An antibody against a GDYXXLXY domain-containing protein

The surface that the starting antibody covers on this GDYXXLXY domain-containing protein from Erythrobacteraceae is built from strands, loops and short stretches of helix, and it mixes nonpolar patches with charged side chains. Every structure and binding effect here comes from a model, and none should be taken as an experimental finding.

Target sequence, possibly one domain of the protein: MRRPFALAAALALPLAGLGLSWAAAEYTSRQGTVWHVPITGYDPRDILRGHYVIYTYDWPGLETAARDRQFGDTLCLEGNAPHLTRAFPPQGRPCAAFVTARGGWNDPEGGLASGRLYVAQERATELERRLADPALQGMVRIRVREDGHLTPLDITFRERDGEAAQTTRNER

Starting antibody Fv, heavy and light variable domains: VH: EVQLVESGGGLVKPGGSLKLSCAASGFFFLLRAMSWVRQSPEKRLEWVATINPVIGSTYYPDSVKGRFTISRDNAKNTLYLQMSSLRSDDTAIYYCTRIKNGYHVQDYWGQGTILTVSS VL: DIVVTQSPKFMSTSAGDRVSITCKARQDILSWRNWYQQKPGQSPKLLIYRASTRNTGVPDRFTGSGSGTDFTLTISSVQSEDVADYFCQQGSISTYTFGAGTKLELK

The predicted pose of the binder on its target:
């Protein structure tokens, strides 16, 4: 009669381990800061055909901060989250907020050069049109954990007002 | 501070092949879409190729599709244009150009390199 | 494919005059309408992008305007340094099409 309890324990321990592992992963994924990052290099037709977008991160200020291709796998993030003011390579000083490439800059899952998001089918037409609209800047919301792990969440937009406003401000 | 320097132009017979190079500096080449634009002796501008920075998706007009191949070496900050089956109407100045991120426009142009296709 | 028609081909004017260059693009393309200047012996240089936004360093006398298929570059008071060829362009992710150009000269 003790074999039924030993069998139940033998099944319950692996299931509890899987449950705890899942719960730990869920908790860790929620322990991050959200940033909005401008994106480019996408083809809106991909959304209509495959319900995904593949994009390049347009890290603000990175070209000014990085003069060549030789910097490590980490970018410091500066701004008032979720609003990213600039990104730059660390200069031997600690960064308050950072992202780190996993598997190299171009890695499709953990890289800092590009990302991929799947888009809900019912949203595909709206997103294609808004991503094609020259008045809007496409943004990806990313979650950044304490260890620098980047997870793309979804796509949002902002207006491109600054350049147009600057142009018209001096009509005198 | 941004520089795009083309090289590899020259005289080629019809049906021949040539590879152009463009050395880029002063910006983060890895994250920039790049293109080639040519200018005929009549001063007509024609776009001939674009390459995206990440996946390397490429785009060509029908006039050169199948004959021209754009490529990039991000480790060397270098853009290439491989041209084959050259014709006399490919004679032009070939400009390396940089695309403004988030916009469909060439915001910087090199000095150009001259290709002449003549028998 | 996409044809962009630019007019006039030639323009001779006096310093201080107001001039306009017009382009007509394919109707089904919203947007990325750009202008370039090419001075003698130089490469083209971006003047205006996204129909009306001046590139950095471009003087206020250059304005872009238009909607639908028609877009216009206006120079409100032509200077001697504006002697150049001017090209319009329509751009997208997958294609770029240039107008035939306008040569601007001073009398």
């Amino acid at each position: 009669m003790r074999r039924p309890f030993a069998l139940a324990a033998a099944l319950a321990l692996p299931l509890a381990g899987l449950g705890l592992s899942w719960a730990a992963a869920e908790y860790t994924s929620r322990q991050g800061t959200v940033w909005h990052v401008p994106i480019t290099g996408y083809d809106p037709r991909d959304i209509l055909r495959g319900h995904y977008v593949i994009y390049t991160y347009d890290w603000p200020g990175l070209e000014t901060a990085a003069r060549d291709r030789q910097f490590g796998d980490t970018l410091c993030l500066e701004g008032n989250a979720p609003h990213l003011t600039r990104a730059f390579p660390p200069q031997g000083r600690p960064c308050a907020a950072f992202v780190t490439a996993r598997g190299g800059w171009n890695d499709p899952e953990g890289g800092l050069a590009s990302g991929r998001l799947y888009v809900a089918q019912e949203r595909a037409t709206e997103l294609e049109r808004r991503l094609a609209d020259p008045a809007l800047q496409g943004m990806v919301r990313i979650r950044v954990r304490e260890d620098g792990h980047l997870t793309p969440l979804d796509i949002t937009f902002r207006e491109r007002d600054g350049e147009a406003a600057q142009t018209t401000r001096n009509e005198r | 501070e941004v520089q795009l320097v083309e090289s590899g132009g020259g005289l080629v017979k019809p049906g021949g092949s040539l590879k152009l190079s463009c050395a880029a500096s002063g910006f983060f080449f890895l994250l920039r879409a790049m293109s080639w634009v040519r200018q005929s002796p009549e001063k007509r501008l024609e776009w001939v190729a674009t390459i995206n920075p990440v996946i390397g998706s490429t785009y060509y007009p029908d006039s050169v599709k199948g004959r021209f191949t754009i490529s990039r070496d991000n480790a060397k900050n270098t853009l290439y244009l491989q041209m084959s089956s050259l014709r006399s109407d490919d004679t032009a100045i070939y400009y390396c150009t940089r695309i403004k991120n988030g916009y469909h426009v060439q915001d910087y142009w090199g000095q150009g390199t001259i290709l002449t296709v003549s028998s | 494919d996409i044809v962009v028609t630019q007019s006039p081909k030639f323009m001779s004017t006096s310093a201080g005059d107001r001039v306009s260059i017009t382009c007509k693009a394919r109707q089904d393309i919203l947007s990325w309408r750009n202008w370039y200047q090419q001075k003698p012996g130089q490469s083209p240089k971006l003047l205006i992008y996204r129909a009306s936004t001046r590139n950095t360093g471009v003087p206020d006398r250059f304005t872009g305007s238009g909607s639908g298929t028609d877009f216009t570059l206006t120079i409100s008071s032509v200077q001697s340094e504006d002697v150049a060829d001017y090209f319009c362009q329509q751009g997208s992710i997958s294609t770029y099409t240039f107008g035939a150009g306008t040569k601007l000269e001073l009398k």

Numbering runs sequentially along each chain, rather than by an antibody convention. At the outset, heavy CDR-H1 lies against target Leu62, Phe71 and Trp105, and CDR-H2 against target Gly41, Ile54 and Thr56. CDR-H3 reaches target Thr40, Asp58 and Arg160, while the light chain rests on target Pro134 and Arg160. Each candidate is made from the best design so far, called the parent, and compared with it.

1. Heavy Leu30, in CDR-H1, packs against target Trp105. What does the mutation heavy p.Leu30Gln do? Prediction: It is predicted to be strongly deleterious, and the parent stays. The model cannot place this candidate on the target with confidence, so no new contacts can be described. Glutamine is close to leucine in size, but probably offers too little nonpolar surface to the target's indole ring.

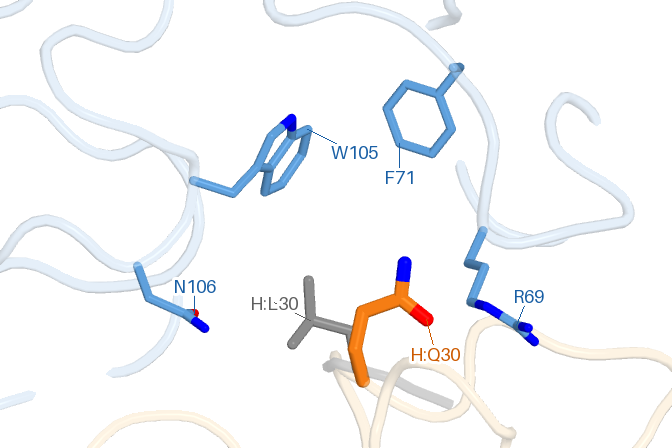
Heavy p.Leu30Gln is laid onto the parent's pose near target Phe71, Trp105 and Asn106, with the old side chain gray, the new one orange and target residues blue. Throughout, dashed lines are the polar contacts of just the one model drawn; the text follows the consensus of the predictions, so the two can differ.

2. Light Trp32, in CDR-L1, rests on target Pro134, whereas light Tyr49 in the framework and light Ser52 in CDR-L2 have no lasting target contact. How does light p.Trp32Met/p.Tyr49Lys/p.Ser52Thr fare? Prediction: The trio is predicted to be severely deleterious and is discarded. No reliable binding arrangement emerges. Aromatic rings stack well on proline, so losing the tryptophan is a plausible cause, although the other two mutations could also contribute.

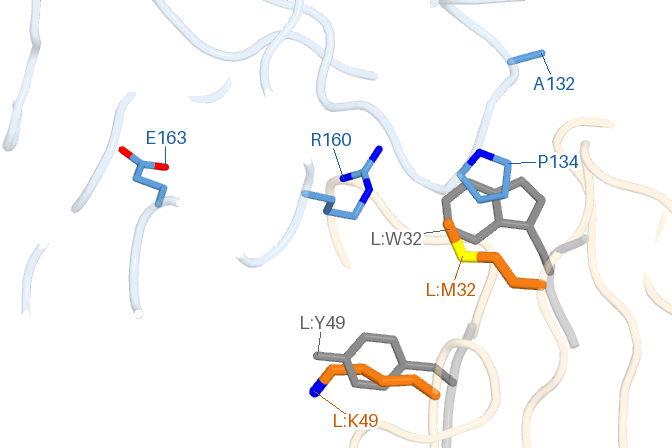
Light p.Trp32Met/p.Tyr49Lys is shown with target Ala132, Pro134, Arg160 and Glu163.

3. Heavy Arg32, in CDR-H1, forms a salt bridge with target Glu63. What follows from heavy p.Arg32Phe? Prediction: A strongly deleterious effect is predicted, with the antibody's position left uncertain, and the parent is kept. Phenylalanine cannot pair with a carboxylate. The starting interface may depend on that pairing, or a nonpolar ring may simply sit poorly beside the acid.

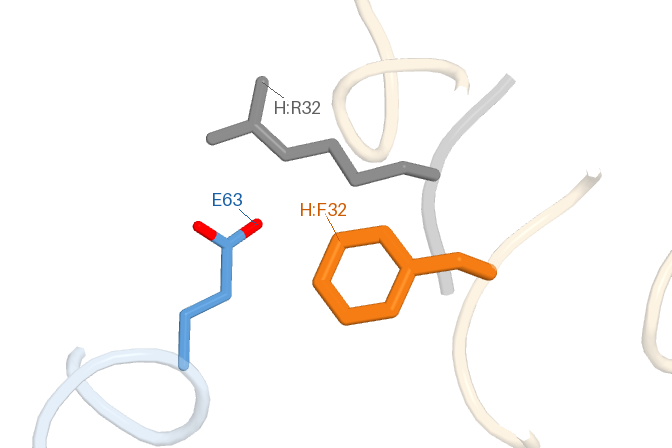
Heavy p.Arg32Phe appears beside target Glu63.

4. Heavy Gly102, in CDR-H3, hydrogen-bonds through its backbone to target Thr40 and Arg160. What is the effect of heavy p.Gly102Asp? Prediction: This mutation is predicted to be highly deleterious and is not retained. The model finds no trustworthy placement. Aspartate might seem a natural partner for the arginine, but glycine probably lets the loop approach closely, leaving little room for a side chain. Repulsion from nearby target Asp58 is another possibility.

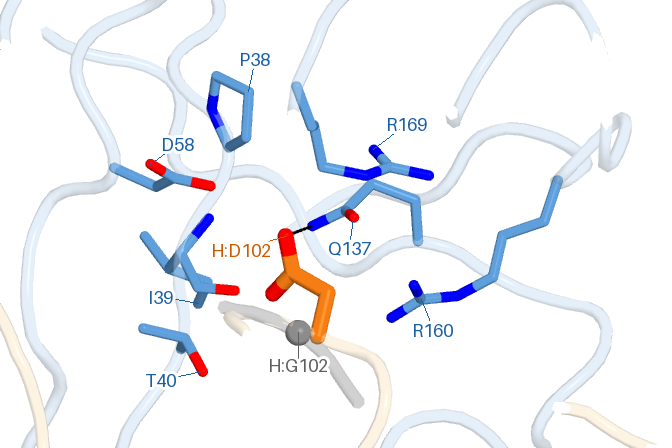
Heavy p.Gly102Asp is drawn among target residues including Thr40, Asp58 and Arg160.

5. Heavy Leu31, in CDR-H1, nestles against target Thr56, Trp105 and Ala113. What happens with heavy p.Leu31Lys? Prediction: Lysine is predicted to be strongly deleterious, so the starting design remains the parent. The complex cannot be modelled confidently. The likely difficulty is that a charged group must give up water to enter a patch whose three contact residues offer no countercharge.

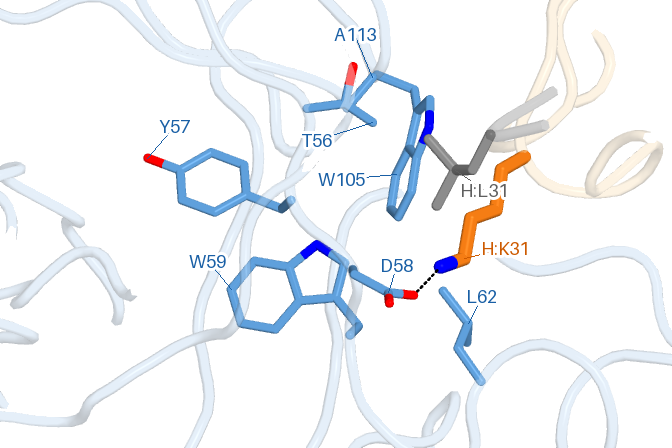
Heavy p.Leu31Lys is shown with its target neighbours, including Thr56, Trp105 and Ala113.

6. Light Ser94, in CDR-L3, only grazes target Arg45. What comes of light p.Ser94Tyr? Prediction: The mutation is predicted to be beneficial, and this candidate becomes the parent. The tyrosine packs on target Gly41 and hydrogen-bonds to the backbone of target Gly41 and Tyr42. The antibody shifts, bringing heavy Pro53 against target Gly41, light Leu30 against target Asp133 and light Ile93 against target Asp43. Tyrosine probably suits this loop because it reaches backbone that serine cannot, and a target glycine leaves room for a ring to lie close.

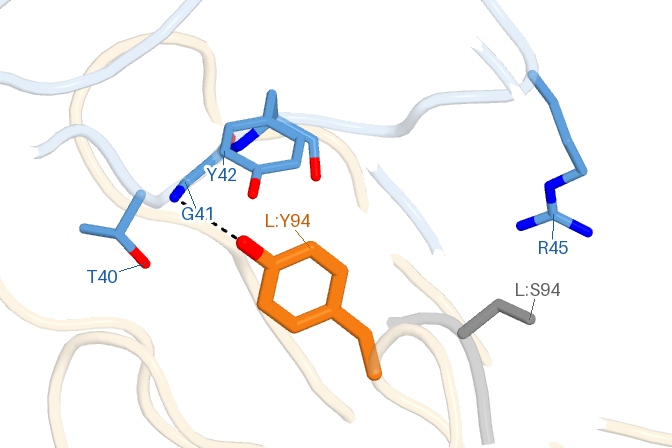
Light p.Ser94Tyr is shown with target Thr40, Gly41, Tyr42 and Arg45.

7. In this parent, heavy Leu30 touches target Trp105, Asn106 and Ala113. In CDR-H2, heavy Asn52 hydrogen-bonds to the backbone of target Gly41, and heavy Pro53 packs on target Gly41 and Thr56. How does heavy p.Leu30Met/p.Asn52Tyr/p.Pro53Ile compare? Prediction: The combination is predicted to be strongly deleterious and is dropped. The methionine keeps only target Trp105, the tyrosine meets target Gly41 without the hydrogen bond, and the isoleucine keeps only target Thr56. The antibody moves, gaining some packing elsewhere but pulling heavy Leu31 off target Thr56 and Ala113. Extra bulk in CDR-H2 may unseat the heavy chain, though no single mutation can be blamed.

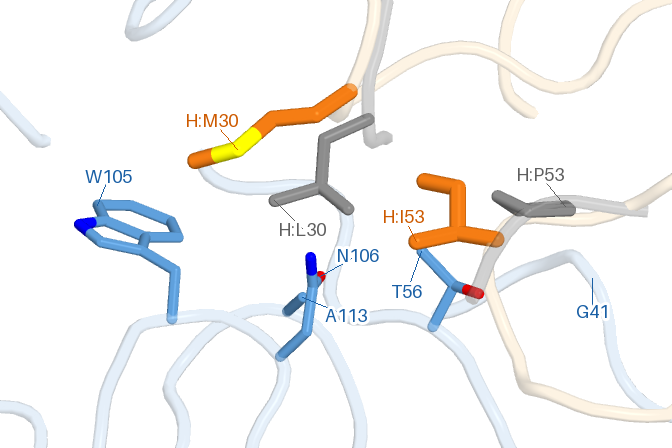
Heavy p.Leu30Met/p.Pro53Ile is drawn with target Gly41, Thr56, Trp105, Asn106 and Ala113.

8. Heavy Pro53 still lies on target Gly41 and Thr56, heavy Tyr103 in CDR-H3 now just brushes target Arg160, and light Ile93 in CDR-L3 packs on target Asp43 and Pro44. What do heavy p.Pro53Gly/p.Tyr103Asp and light p.Ile93Phe do together? Prediction: They are predicted to be beneficial, and all three are carried forward. The phenylalanine packs on target Tyr42, Pro44 and Ala132, and its backbone hydrogen-bonds to target Arg45. The glycine has no persistent contact, and the aspartate hardly reaches target Arg160. Elsewhere, heavy Ile55 gains target Tyr55, and light Tyr94 adds packing on target Tyr42 and Asp43. A broader ring spanning the target's loop and helix is an attractive explanation, but its share is not isolated.

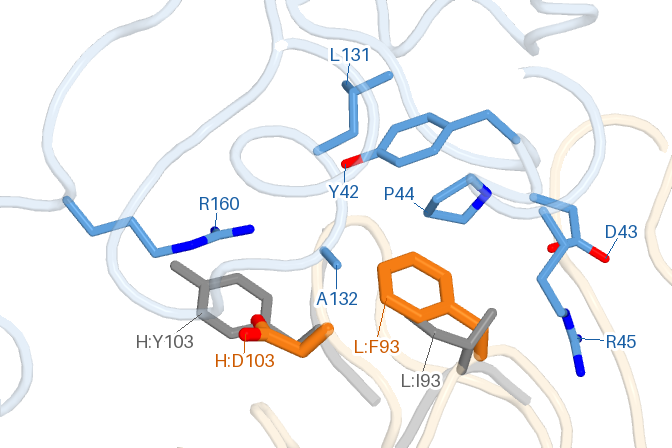
Light p.Ile93Phe and heavy p.Tyr103Asp appear with target residues including Tyr42, Pro44, Ala132 and Arg160.

9. Light Ser31, in CDR-L1, skims target Pro134. Light Arg50, in CDR-L2, packs on target Pro134 and Arg160, close to the latter's positive charge. What results from light p.Ser31Thr/p.Arg50Tyr? Prediction: A deleterious effect is predicted, and the parent stands. The threonine stays marginal, and the tyrosine keeps both packing partners without the charge repulsion. However, heavy Phe28 and Gly102 lose backbone hydrogen bonds to target Glu63 and Thr40 respectively, and light Leu30 leaves target Asp133. The pair may disturb the wider fit enough to outweigh any local relief.

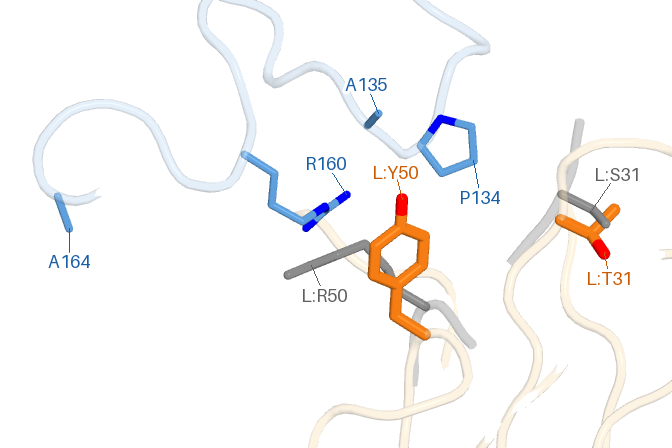
Light p.Ser31Thr/p.Arg50Tyr is shown near target Pro134, Ala135, Arg160 and Ala164.

10. Heavy Leu30 now packs only on target Asn106, and light Ser92 in CDR-L3 has no regular partner. What should we expect of heavy p.Leu30Tyr with light p.Ser92Tyr? Prediction: The pair is predicted to be beneficial, giving a new parent. Heavy Tyr30 packs on target Phe71 and hydrogen-bonds to target Trp105, while light Tyr92 lies against target Arg45 and hydrogen-bonds to target Glu128. Each tyrosine supplies both a ring and a polar tip, and either or both may explain the gain. Heavy Phe28 and Val54 also add packing. The improvement comes although heavy Leu31 and Asn101 shed some packing and the salt bridge from heavy Arg32 to target Glu63 disappears, so that bridge seems dispensable here.

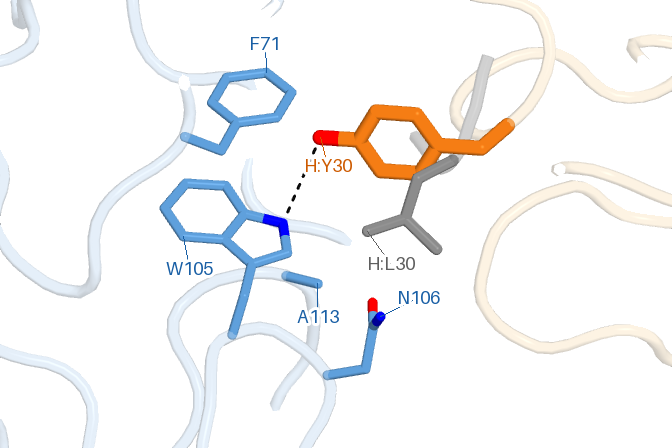
Heavy p.Leu30Tyr is shown with target Phe71, Trp105, Asn106 and Ala113.

11. Light Leu30, in CDR-L1, packs on target Asp133, while light Ser31 and light Thr95 in CDR-L3 make only glancing contact with target Pro134 and Arg45 respectively. How does light p.Leu30Val/p.Ser31Leu/p.Thr95Tyr perform? Prediction: The set is predicted to be neutral and is not adopted. The valine packs on target Pro134 instead, and the new leucine remains peripheral. Light Tyr95 gains packing on target Arg45 as light Tyr92 loses it, so the candidate appears to trade contacts rather than add them.

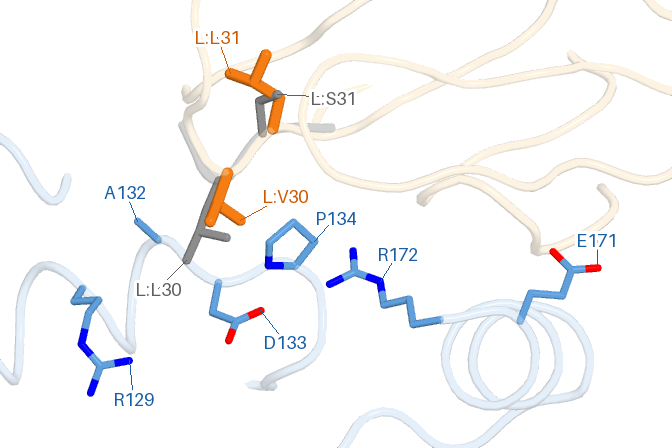
Light p.Leu30Val/p.Ser31Leu is drawn near target Ala132, Asp133 and Pro134.

12. Heavy Tyr59, in CDR-H2, hydrogen-bonds to target Asp43, and light Tyr92 engages target Arg45 and Glu128. Where does heavy p.Tyr59Arg with light p.Tyr92Phe lead? Prediction: This candidate is predicted to be deleterious, so both tyrosines stay. The arginine forms salt bridges with target Asp43 and Asp46 but approaches positively charged target Arg45. The phenylalanine packs on target Arg45 and Ala132 and bonds to the former through its backbone, yet has no hydroxyl for target Glu128. Light Tyr94 loses its hold on target Tyr42, although the heavy chain gains contacts elsewhere. Repulsion and lost hydrogen bonds may outweigh the new salt bridges, but the two mutations cannot be separated.

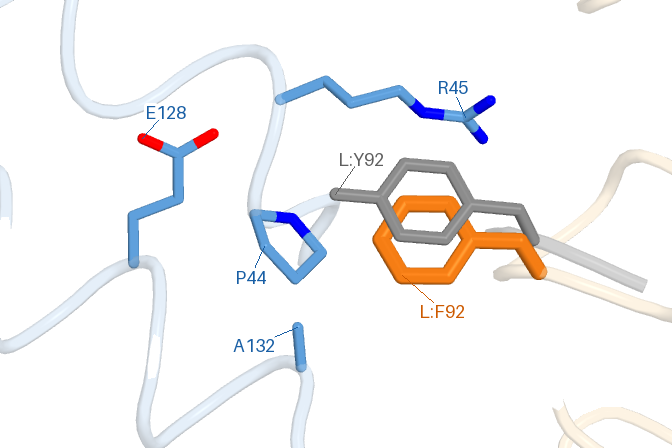
Light p.Tyr92Phe appears with target Pro44, Arg45, Glu128 and Ala132.

13. Light Asn55, in CDR-L2, makes no sustained contact with the target. What difference does light p.Asn55His make? Prediction: It is predicted to be neutral, leaving the parent in place. The histidine also stays clear of the target, which probably explains the result. Heavy Arg32 regains target Glu63 and light Arg50 slips off target Pro134, with no evident net effect.

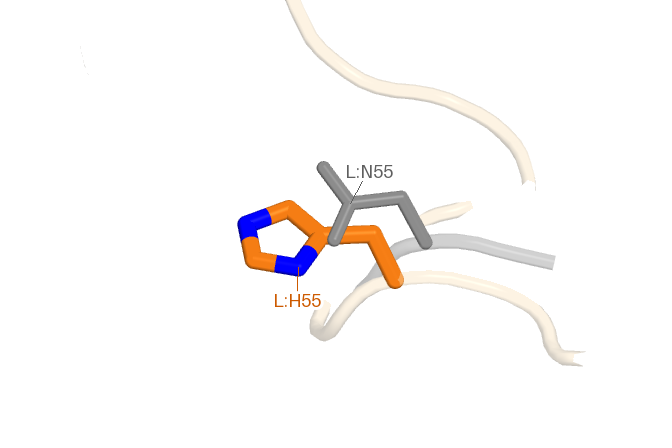
Light p.Asn55His is shown with no target residue near enough to draw.

14. Light Arg50 lies on target Pro134 and Arg160. Light Phe93 packs on target Tyr42, Pro44 and Ala132, with a backbone hydrogen bond to target Arg45. What is the consequence of light p.Arg50Trp/p.Phe93Ile? Prediction: Together they are predicted to be deleterious, and neither is kept. The tryptophan packs on target Pro134, Ala135 and Ala164, and hydrogen-bonds to target Thr168 and the backbone of target Ala164. The isoleucine keeps target Pro44 and Arg45 but gives up target Tyr42 and Ala132. The antibody shifts, and despite some gains in CDR-H1, heavy Val54, heavy Ile55 and light Tyr92 all lose packing. The tryptophan may draw it away from a better fit, or the missing phenylalanine ring may be the cost.

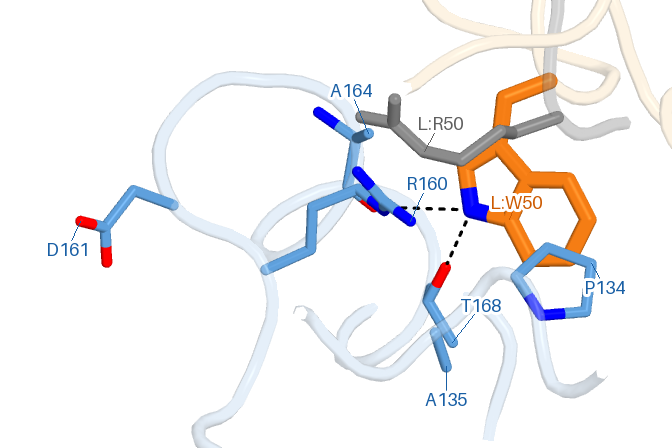
Light p.Arg50Trp is shown with target residues including Pro134, Ala135, Ala164 and Thr168.

15. Heavy Tyr59 hydrogen-bonds to target Asp43. What happens when heavy p.Tyr59Phe removes its hydroxyl? Prediction: A neutral effect is predicted, and the parent is retained. The phenylalanine makes only faint contact with target Asp43 and Arg45. The hydrogen bond therefore seems to contribute little, perhaps because water can satisfy the aspartate equally well.

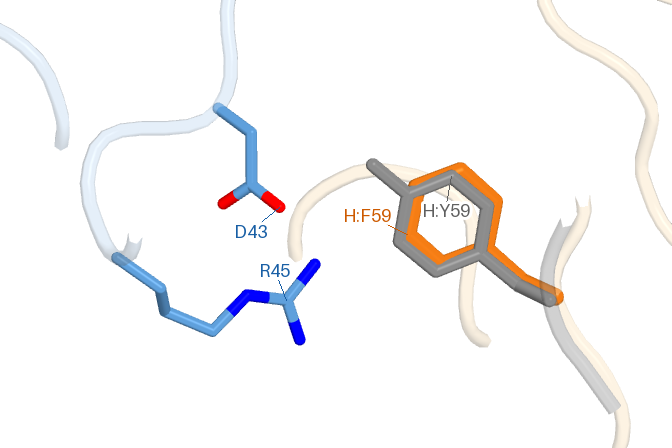
Heavy p.Tyr59Phe is drawn beside target Asp43 and Arg45.

The best design overall is candidate 10, which carries heavy p.Leu30Tyr/p.Pro53Gly/p.Tyr103Asp and light p.Ser92Tyr/p.Ile93Phe/p.Ser94Tyr. It is predicted to be far better than the start, and its interface is modelled with confidence.

Final antibody sequence: VH: EVQLVESGGGLVKPGGSLKLSCAASGFFFYLRAMSWVRQSPEKRLEWVATINGVIGSTYYPDSVKGRFTISRDNAKNTLYLQMSSLRSDDTAIYYCTRIKNGDHVQDYWGQGTILTVSS VL: DIVVTQSPKFMSTSAGDRVSITCKARQDILSWRNWYQQKPGQSPKLLIYRASTRNTGVPDRFTGSGSGTDFTLTISSVQSEDVADYFCQQGYFYTYTFGAGTKLELK

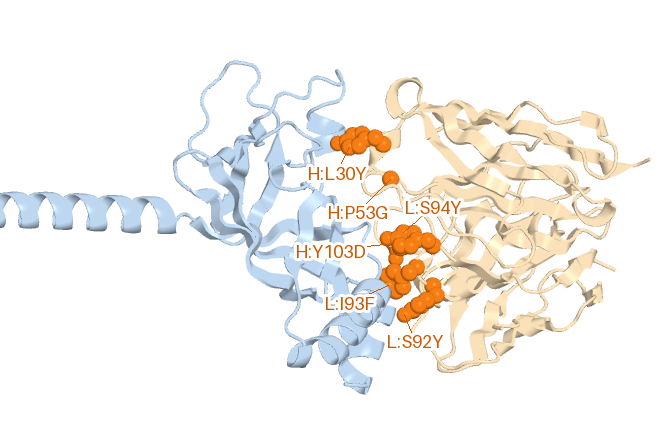
The whole final complex is shown with the target pale blue, the binder pale orange and the side chains that differ from the start as orange spheres.

What, then, does this target want from a binder? The predictions favor aromatic side chains in CDR-L3 over the target segment from Gly41 to Arg45. Light Tyr94, which reaches the target's backbone, has the clearest support because it is beneficial on its own. Light Phe93, spanning target Tyr42, Pro44 and Ala132, and light Tyr92, reaching target Glu128, are favored as parts of combinations.

On the heavy side, the predictions favor rings at positions 28 and 30 against the target's Phe71 and Trp105 patch, and nonpolar Val54 and Ile55 over the target strand from Ile54 to Thr56. Small heavy residues supply hydrogen bonds: Asn52 to target Gly41, Asn101 to target Asp58 and Gly102 to target Arg160. Light Trp32 and Arg50 cover target Pro134 and are best left in place, although their replacements are tested only alongside other mutations. Light position 55 and the hydroxyl of heavy Tyr59 appear to matter little.

In the starting design, the predictions argue against glutamine at heavy 30, lysine at heavy 31, phenylalanine at heavy 32 and aspartate at heavy 102. They also caution against adding a salt bridge or a large ring when it comes at the expense of the fit elsewhere.